# Shaping a nanobody against a DUF2171 protein

Our target is a bacterial DUF2171 domain-containing protein.

Here is its sequence: MPDTSQIKEHMDVISSDKKTVGKVDHLEGADKIKLTKQSSPDGDHHHFIPVAWIDHVDQHVHLTKSGADITAHWEHEGRK

And here is the starting nanobody, numbered sequentially along its chain: EVQLVESGGGLVQAGGSLRLSCVASGITLNDWFHAWYRQPPGNERDWVATIVLETLYYADSVKGRFTVSRDNAKNTLYLQMNSLEPEDTATYYCWDRDNYIWGQGTLVTVSS

Structure prediction before any mutation:
Amino acid sequence: MPDTSQIKEHMDVISSDKKTVGKVDHLEGADKIKLTKQSSPDGDHHHFIPVAWIDHVDQHVHLTKSGADITAHWEHEGRK
Amino acid sequence: EVQLVESGGGLVQAGGSLRLSCVASGITLNDWFHAWYRQPPGNERDWVATIVLETLYYADSVKGRFTVSRDNAKNTLYLQMNSLEPEDTATYYCWDRDNYIWGQGTLVTVSS
């Protein structure tokens, strides 16, 4: 069970193959990390990362999935 | 040293085409986030296009006219600009998001 208590605004979110996915905007509900707008391809939309994808948290949030898996499956802004 | 260098800008008539290049040195471009931005005279820097892996993203103002591509063997990002309009006049910058590096820019002037 990933521990989200150490996740802070502006932390980098890093894929398993060491791609910078984006920066944390905030935790959304109990189950998602909302990334900053600047993290998106156009700089103007939020994407969401399931907490279940977290491998571990240190100075960064590290995910279990590759950059390819993340960009193929991440949720676009806007539902909840 | 690590840098991105844009080239291919210049003066072109409306309706014309240009191909911009962005050559990376000191780093290897990868399959991740690489983008083009532009700064029209007297305005803020605007997003133009992004390539992430095989996915291409475009600003509405350039869709159907501009194409972004990447040649990893040449360590180069490209922007093909067709059907240019005077509103496309700007300094064009490439950006490597993963390393947080901007290029120096190349000026494109589209005359009517």

Every structure and every effect on binding that follows comes from computation, with no experiment behind it.

## 1. Phe33Leu

We begin in CDR1 with Phe33Leu, which is predicted to bind more weakly than the starting design. The phenylalanine rests against target Pro41 and Trp74, and with leucine the complex can no longer be modelled reliably. A smaller side chain with no flat ring probably covers these cyclic partners less well.

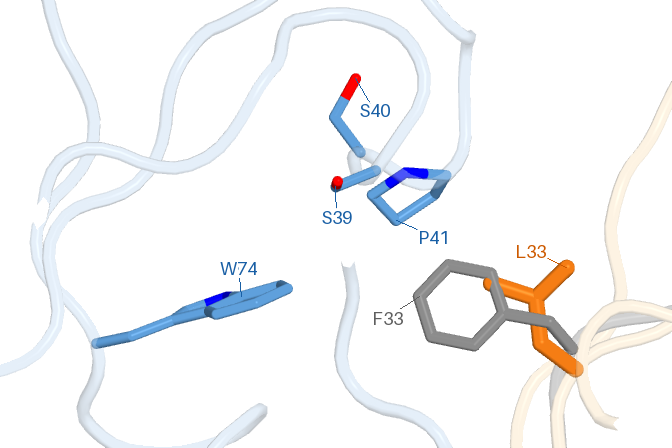
Phe33Leu beside target Pro41 and Trp74, with the old side chain gray, the new one orange and target residues blue. These views use one predicted model apiece and draw its polar contacts as dashes; a bond that most other predictions lack is treated as absent in the text.

## 2. Asn30Thr + Thr50Val

With Asn30Thr + Thr50Val, the modelled interaction gets much weaker, and the nanobody's placement becomes uncertain. Asn30 in CDR1 only grazes target Lys19, whereas Thr50 in CDR2 sits against target Pro41 and hydrogen-bonds to its backbone. Valine has threonine's shape without the hydroxyl, so I suspect that lost bond, though we cannot separate the two mutations.

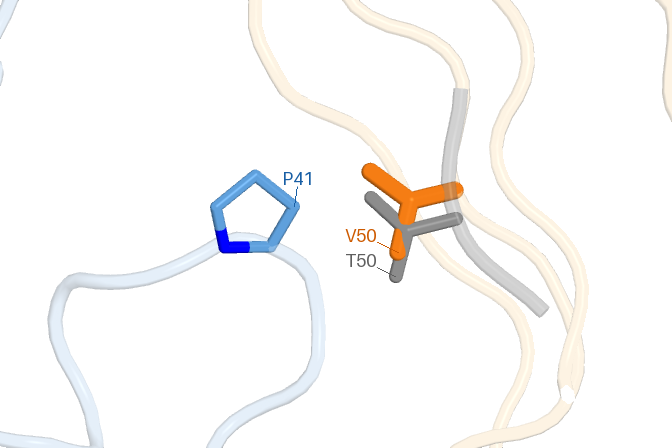
Thr50Val next to target Pro41.

## 3. Trp32Glu

Trp32Glu underperforms the starting design in silico by a wide margin. This CDR1 tryptophan spreads across target Lys19, Thr20, Gly67 and Thr71, and hydrogen-bonds to the Thr20 backbone. You might expect glutamate to pair with the lysine, but no dependable arrangement emerges. A charge seems a poor substitute for that broad ring.

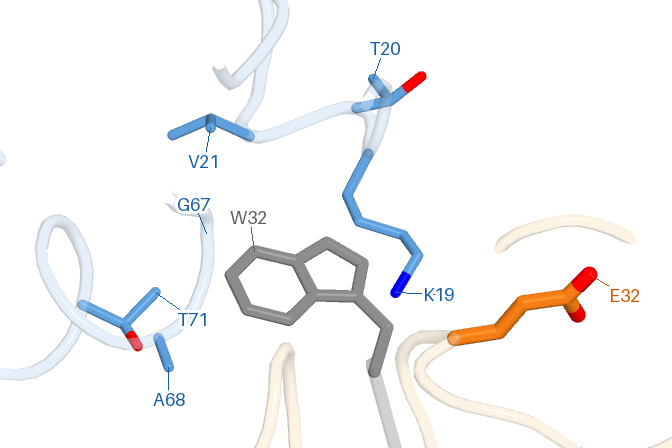
Trp32Glu among target Lys19, Thr20, Gly67 and Thr71.

## 4. Phe33Tyr

Next comes Phe33Tyr, and predicted binding weakens. All we add is a hydroxyl on the ring that meets target Pro41 and Trp74, yet the binding mode becomes unclear. Perhaps that polar tip would have to shed water without finding a partner.

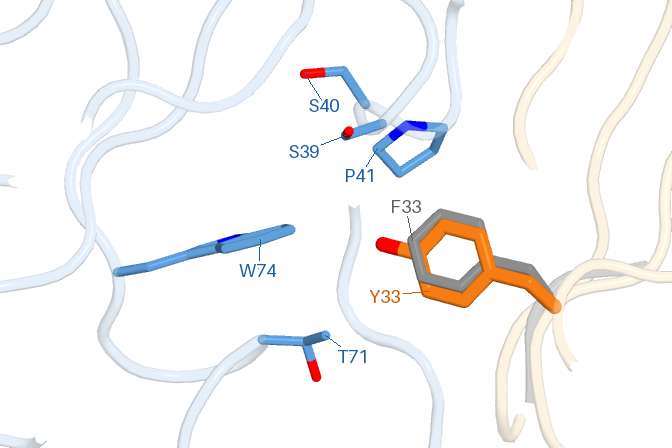
Phe33Tyr near target Pro41, Thr71 and Trp74.

## 5. Arg97Phe

Moving to CDR3, Arg97Phe makes the modelled interaction weaker. Arginine hydrogen-bonds to the target backbone at Thr20, Val21 and Ser39. We have no trustworthy structure for the variant, but a phenylalanine side chain cannot donate such bonds, which is the likely cost.

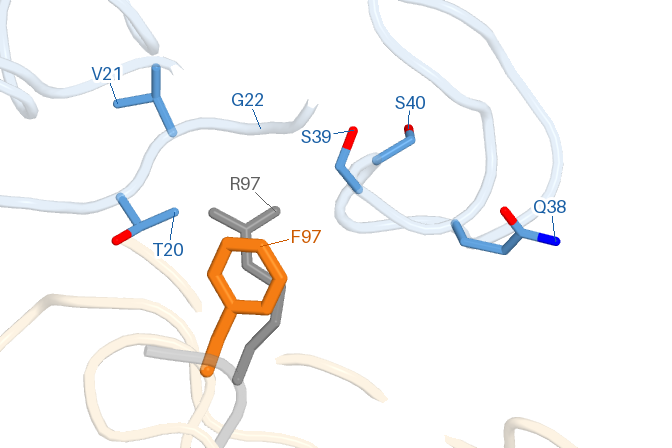
Arg97Phe facing target Thr20, Val21 and Ser39.

## 6. Asn30His + Arg97Ser

Asn30His + Arg97Ser is predicted to bind far more weakly, with no convincing placement on the target. Serine can hydrogen-bond, but it is probably too short to reach the backbone that arginine holds. The histidine, replacing a faint contact with target Lys19, may share the blame.

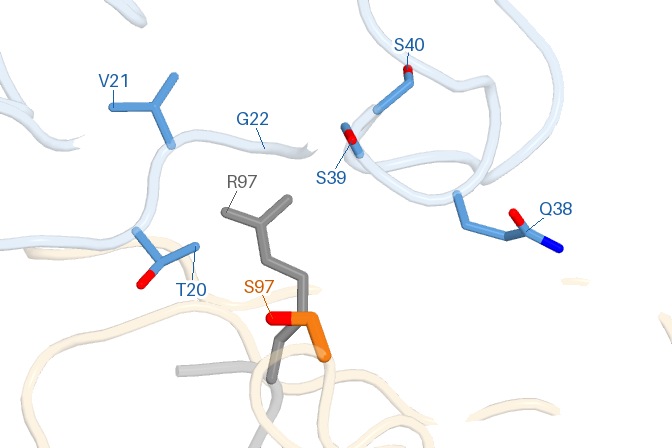
Arg97Ser with target Thr20, Val21 and Ser39.

## 7. Arg97Gln + Asp98Asn

Arg97Gln + Asp98Asn leaves predicted binding about the same. In CDR3, Gln97 keeps the bonds to the backbone of target Val21 and Ser39, but not Thr20. Asn98 bonds to Thr20 as aspartate does, and adds bonds involving both residues' backbones. Elsewhere, binder Phe33 picks up target Ser39 and Ser40, and binder Tyr100 picks up Thr20. Neutral amides can apparently stand in for this pair of charges, but with no gain we keep the starting design.

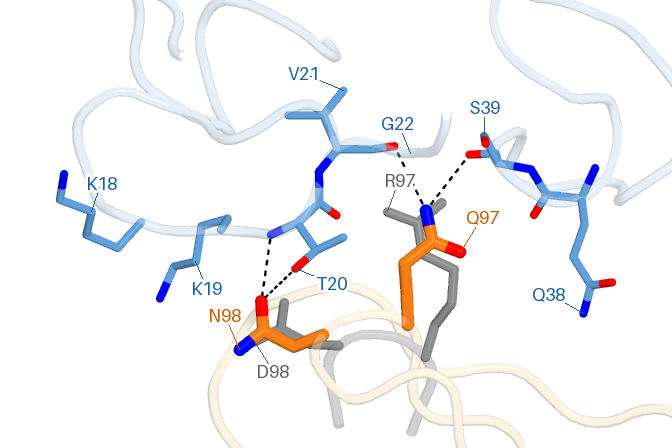
Arg97Gln + Asp98Asn alongside target Thr20, Val21 and Ser39.

## 8. Asp31Tyr + Tyr57Asn

The variant Asp31Tyr + Tyr57Asn strongly underperforms in silico, and its contacts are too uncertain to read. Asp31 in CDR1 only brushes target Lys19, while Tyr57 in CDR2 leans on target Pro41. Taking a ring away from the proline could hurt, and so could trading a negative charge near the lysine for bulk.

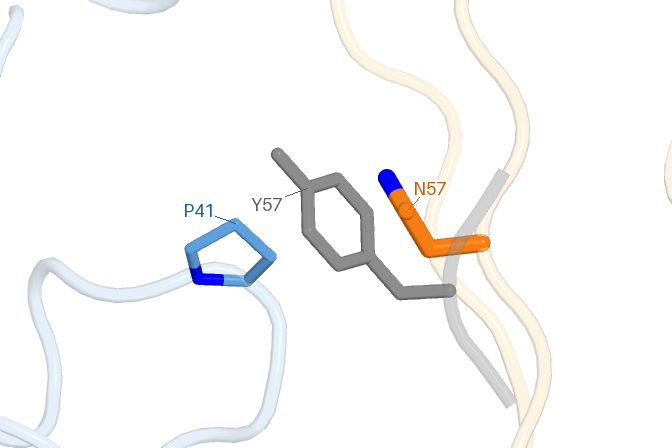
Tyr57Asn beside target Pro41.

## 9. Thr50Trp + Tyr57Asp

Now take Thr50Trp + Tyr57Asp: the modelled interaction gets far weaker, and no clear complex forms. Both original CDR2 residues touch target Pro41. Tryptophan removes the hydrogen-bonding hydroxyl and may crowd the proline, while aspartate offers a charge to its nonpolar ring. Either could be responsible.

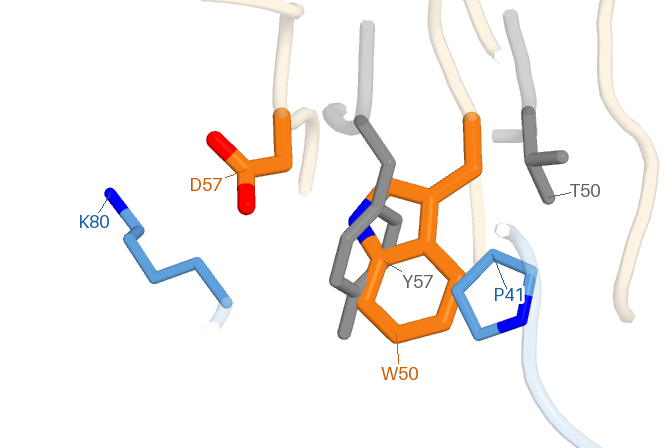
Thr50Trp + Tyr57Asp with target Pro41 and Lys80.

## 10. Leu53Ile

Leu53Ile comes out roughly level in silico. Both side chains at this CDR2 position rest on target Ala68, so this small hydrophobic contact seems indifferent to where the chain branches. The starting design is still the running best.

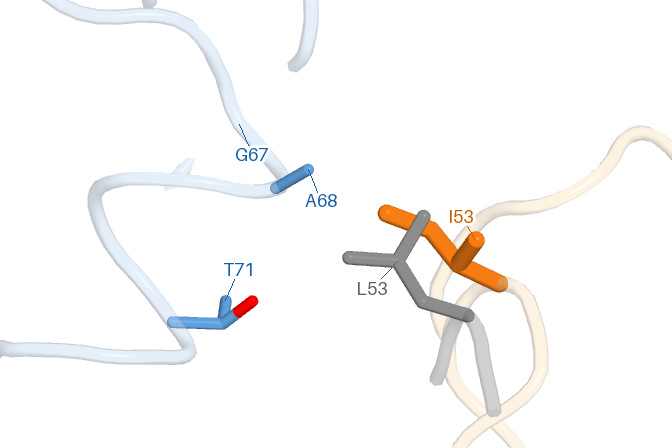
Leu53Ile near target Gly67, Ala68 and Thr71.

## 11. Asp98Gln

Asp98Gln is predicted to bind more tightly and becomes the running best. Aspartate simply hydrogen-bonds to target Thr20. Glutamine keeps that link, bonds to the backbone of target Lys18 and Thr20, and lies along Lys19 and Thr20, while its own backbone also engages Thr20. Next door, binder Arg97 exchanges its backbone bond at Thr20 for one at target Gln38, though it now rests against Thr20. The advantage plausibly comes from glutamine's longer reach and its ability to donate hydrogen bonds as well as accept them.

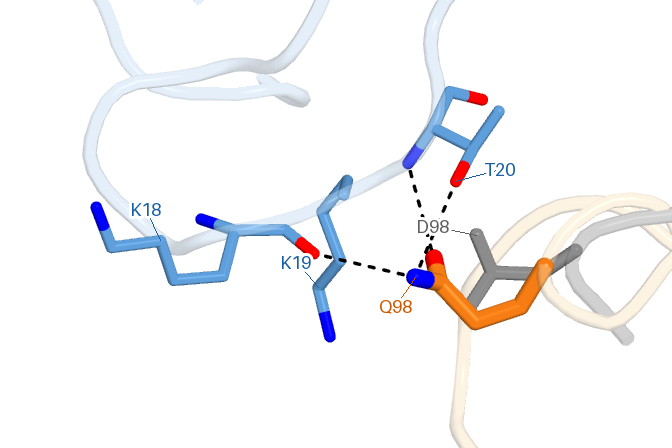
Asp98Gln against target Lys18, Lys19 and Thr20.

## 12. Asn30Gln + Phe33Asp

On that new background, Asn30Gln + Phe33Asp sharply weakens the modelled interaction and leaves the docking in doubt. Binder Phe33 here covers target Ser40 and Pro41, and a short, charged aspartate seems ill suited to that job. Binder Asn30 hardly meets target Lys19, although its mutation may contribute too.

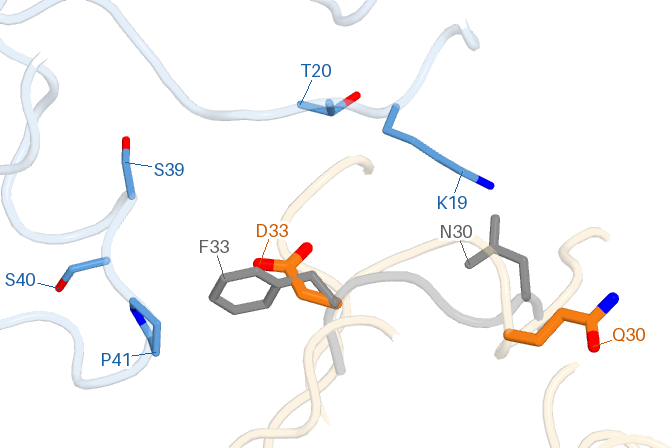
Asn30Gln + Phe33Asp laid onto the earlier design's pose, near target Lys19, Ser40 and Pro41.

## 13. Tyr57Ile

Tyr57Ile underperforms the running best in silico. Isoleucine still touches target Pro41, just as tyrosine does, so the contacts alone don't explain the drop. One possibility is that proline prefers an aromatic face to a branched aliphatic group.

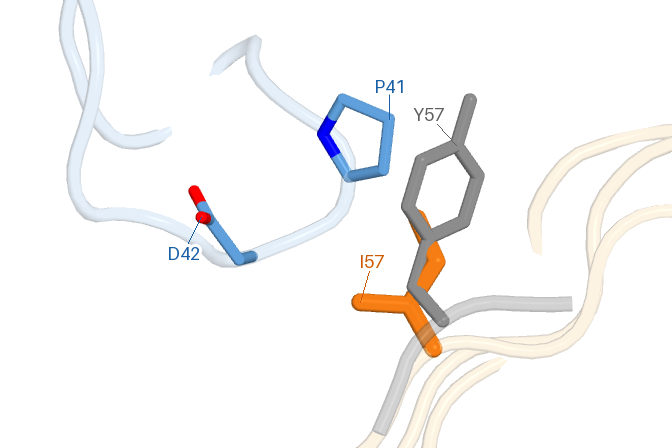
Tyr57Ile next to target Pro41 and Asp42.

## 14. Arg97His

With Arg97His, the modelled interaction gets stronger, and we carry it forward. Histidine keeps the bond to the backbone of target Val21 and stays against Ser39, but gives up the backbone bonds to Gln38 and Ser39 and the packing at Thr20. Meanwhile, binder Tyr37 gains a hydrogen bond to target Gln38, binder Phe33 reaches Ser39, and binder Tyr100 loses packing against target Asp12. These trades don't obviously add up to a gain. Perhaps a compact donor lets its neighbours settle better.

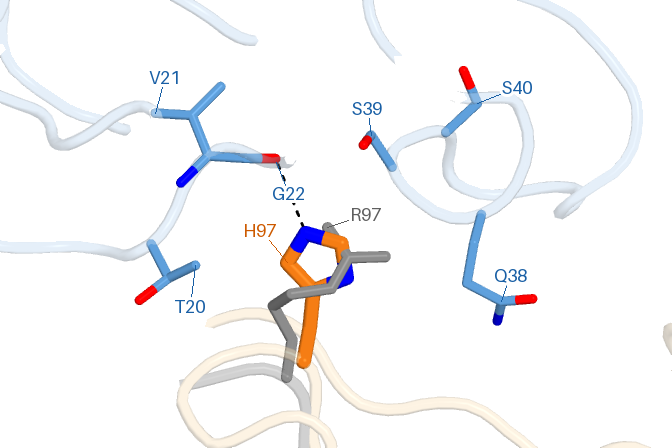
Arg97His among target Thr20, Val21, Gln38 and Ser39.

## 15. Val52Ile + Leu53Tyr

Back in CDR2, Val52Ile + Leu53Tyr outperforms the running best in silico and takes its place. Valine scarcely reaches target Pro41 and Thr71, while isoleucine, one carbon larger, settles against both. Tyr53 retains the contact with target Ala68, extends along the helix to Gly67, and hydrogen-bonds to the Ala68 backbone. Both seem to fill spare room, so the credit goes to the pair.

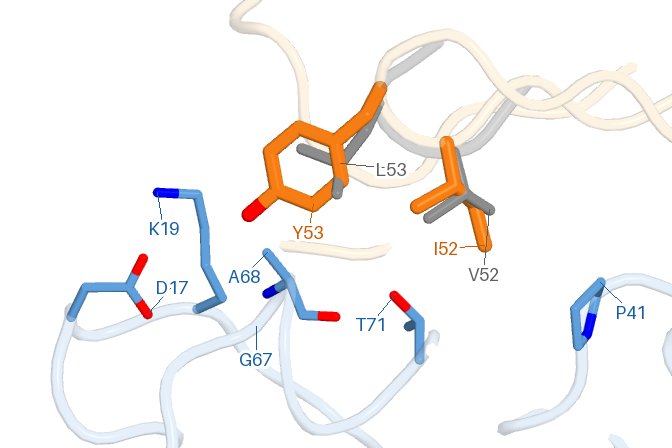
Val52Ile + Leu53Tyr with target Pro41, Gly67, Ala68 and Thr71.

## 16. Tyr100Gly

Tyr100Gly is predicted to bind more weakly. Consider what this CDR3 tyrosine does: it lies against target Thr20 and Lys23, and hydrogen-bonds to Asp12 and the backbone of Gly22. Glycine holds no lasting contact with the target, which probably accounts for the loss.

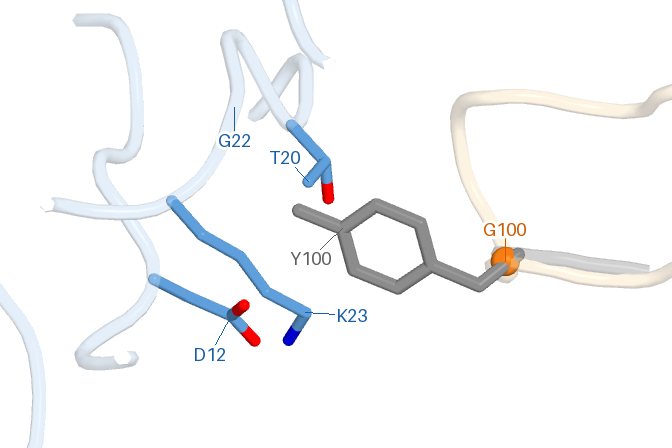
Tyr100Gly beside target Asp12, Thr20, Gly22 and Lys23.

## 17. Tyr100Thr

At the same position, Tyr100Thr makes the modelled interaction much weaker. Threonine has a hydroxyl, yet sustains none of tyrosine's contacts, presumably because it lacks the ring's surface and reach. The contacts don't tell us why it fares worse than glycine. Tyr100 stays.

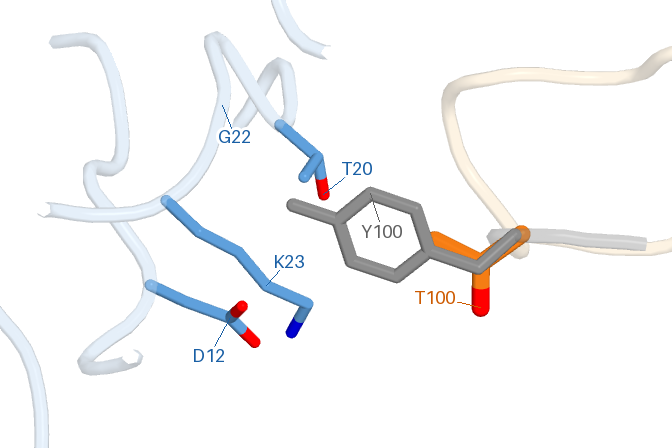
Tyr100Thr facing target Asp12, Thr20, Gly22 and Lys23.

## 18. Asn30Asp + Phe33Trp

Asn30Asp + Phe33Trp is predicted to bind more tightly, and we keep both mutations. Asp30 turns a glancing contact with target Lys19 into a salt bridge. Trp33 covers target Ser39, Ser40 and Pro41, as phenylalanine does in the running best, and also reaches Trp74. In exchange, binder Tyr53 slips off target Gly67, and binder His97 off Ser39. The charge pair and the broader ring may both help, but neither is tested alone.

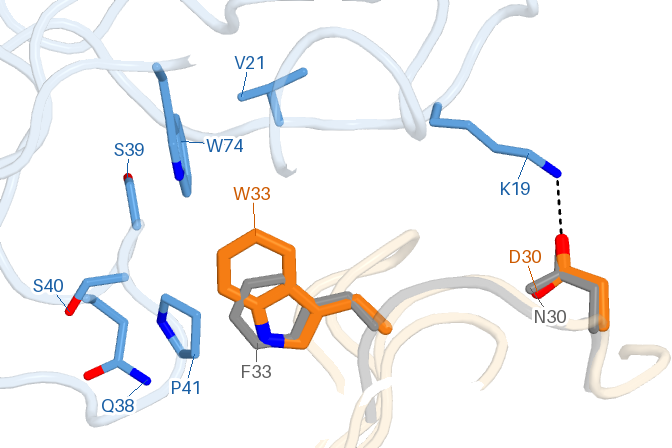
Asn30Asp + Phe33Trp with target Lys19, Ser39, Ser40, Pro41 and Trp74.

## What this target wants from a binder

The best design overall carries Asn30Asp + Phe33Trp + Val52Ile + Leu53Tyr + Arg97His + Asp98Gln. It far outperforms the starting nanobody in silico, and its interface is modelled with confidence.

Here is its sequence: EVQLVESGGGLVQAGGSLRLSCVASGITLDDWWHAWYRQPPGNERDWVATIIYETLYYADSVKGRFTVSRDNAKNTLYLQMNSLEPEDTATYYCWDHQNYIWGQGTLVTVSS

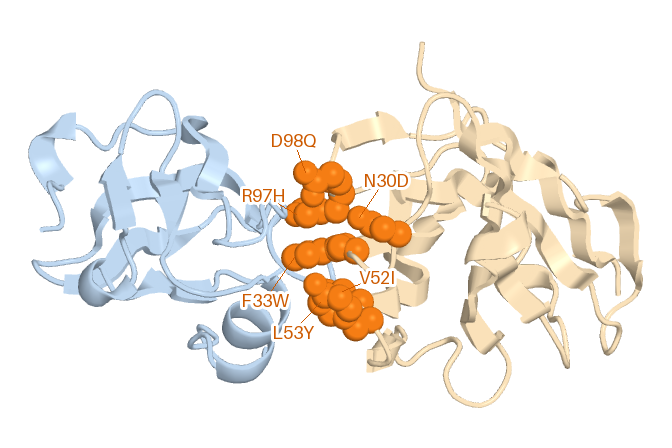
The whole final complex, with the target pale blue, the binder pale orange and side chains that differ from the start as orange spheres.

So what do the predictions favor? First, surround target Pro41. Binder Trp33, Ile52 and Tyr57 press against it, while Thr50 and framework Trp47 also hold its backbone. Position 33 appears to suit phenylalanine or tryptophan, and position 57 does best with its tyrosine.

Second, offer well-placed hydrogen bonds to the target backbone from Lys18 to Gly22. The models favor histidine at binder position 97, glutamine at 98 and tyrosine at 100, which also reaches target Asp12.

Third, keep binder Trp32 bridging target Lys19 and Thr20 to the helix at Gly67 and Thr71. Nearby, binder Tyr53 on target Ala68 and binder Asp30 opposite Lys19 are favored, each as part of a paired change.

The predictions argue against leucine or tyrosine at binder position 33, phenylalanine at 97, and trading the aromatics at 32, 57 or 100 for smaller side chains. Paired mutations also cast doubt on aspartate at 33, serine at 97 and replacing Thr50. In these models, the target favors broad rings for packing and polar groups that reach its backbone.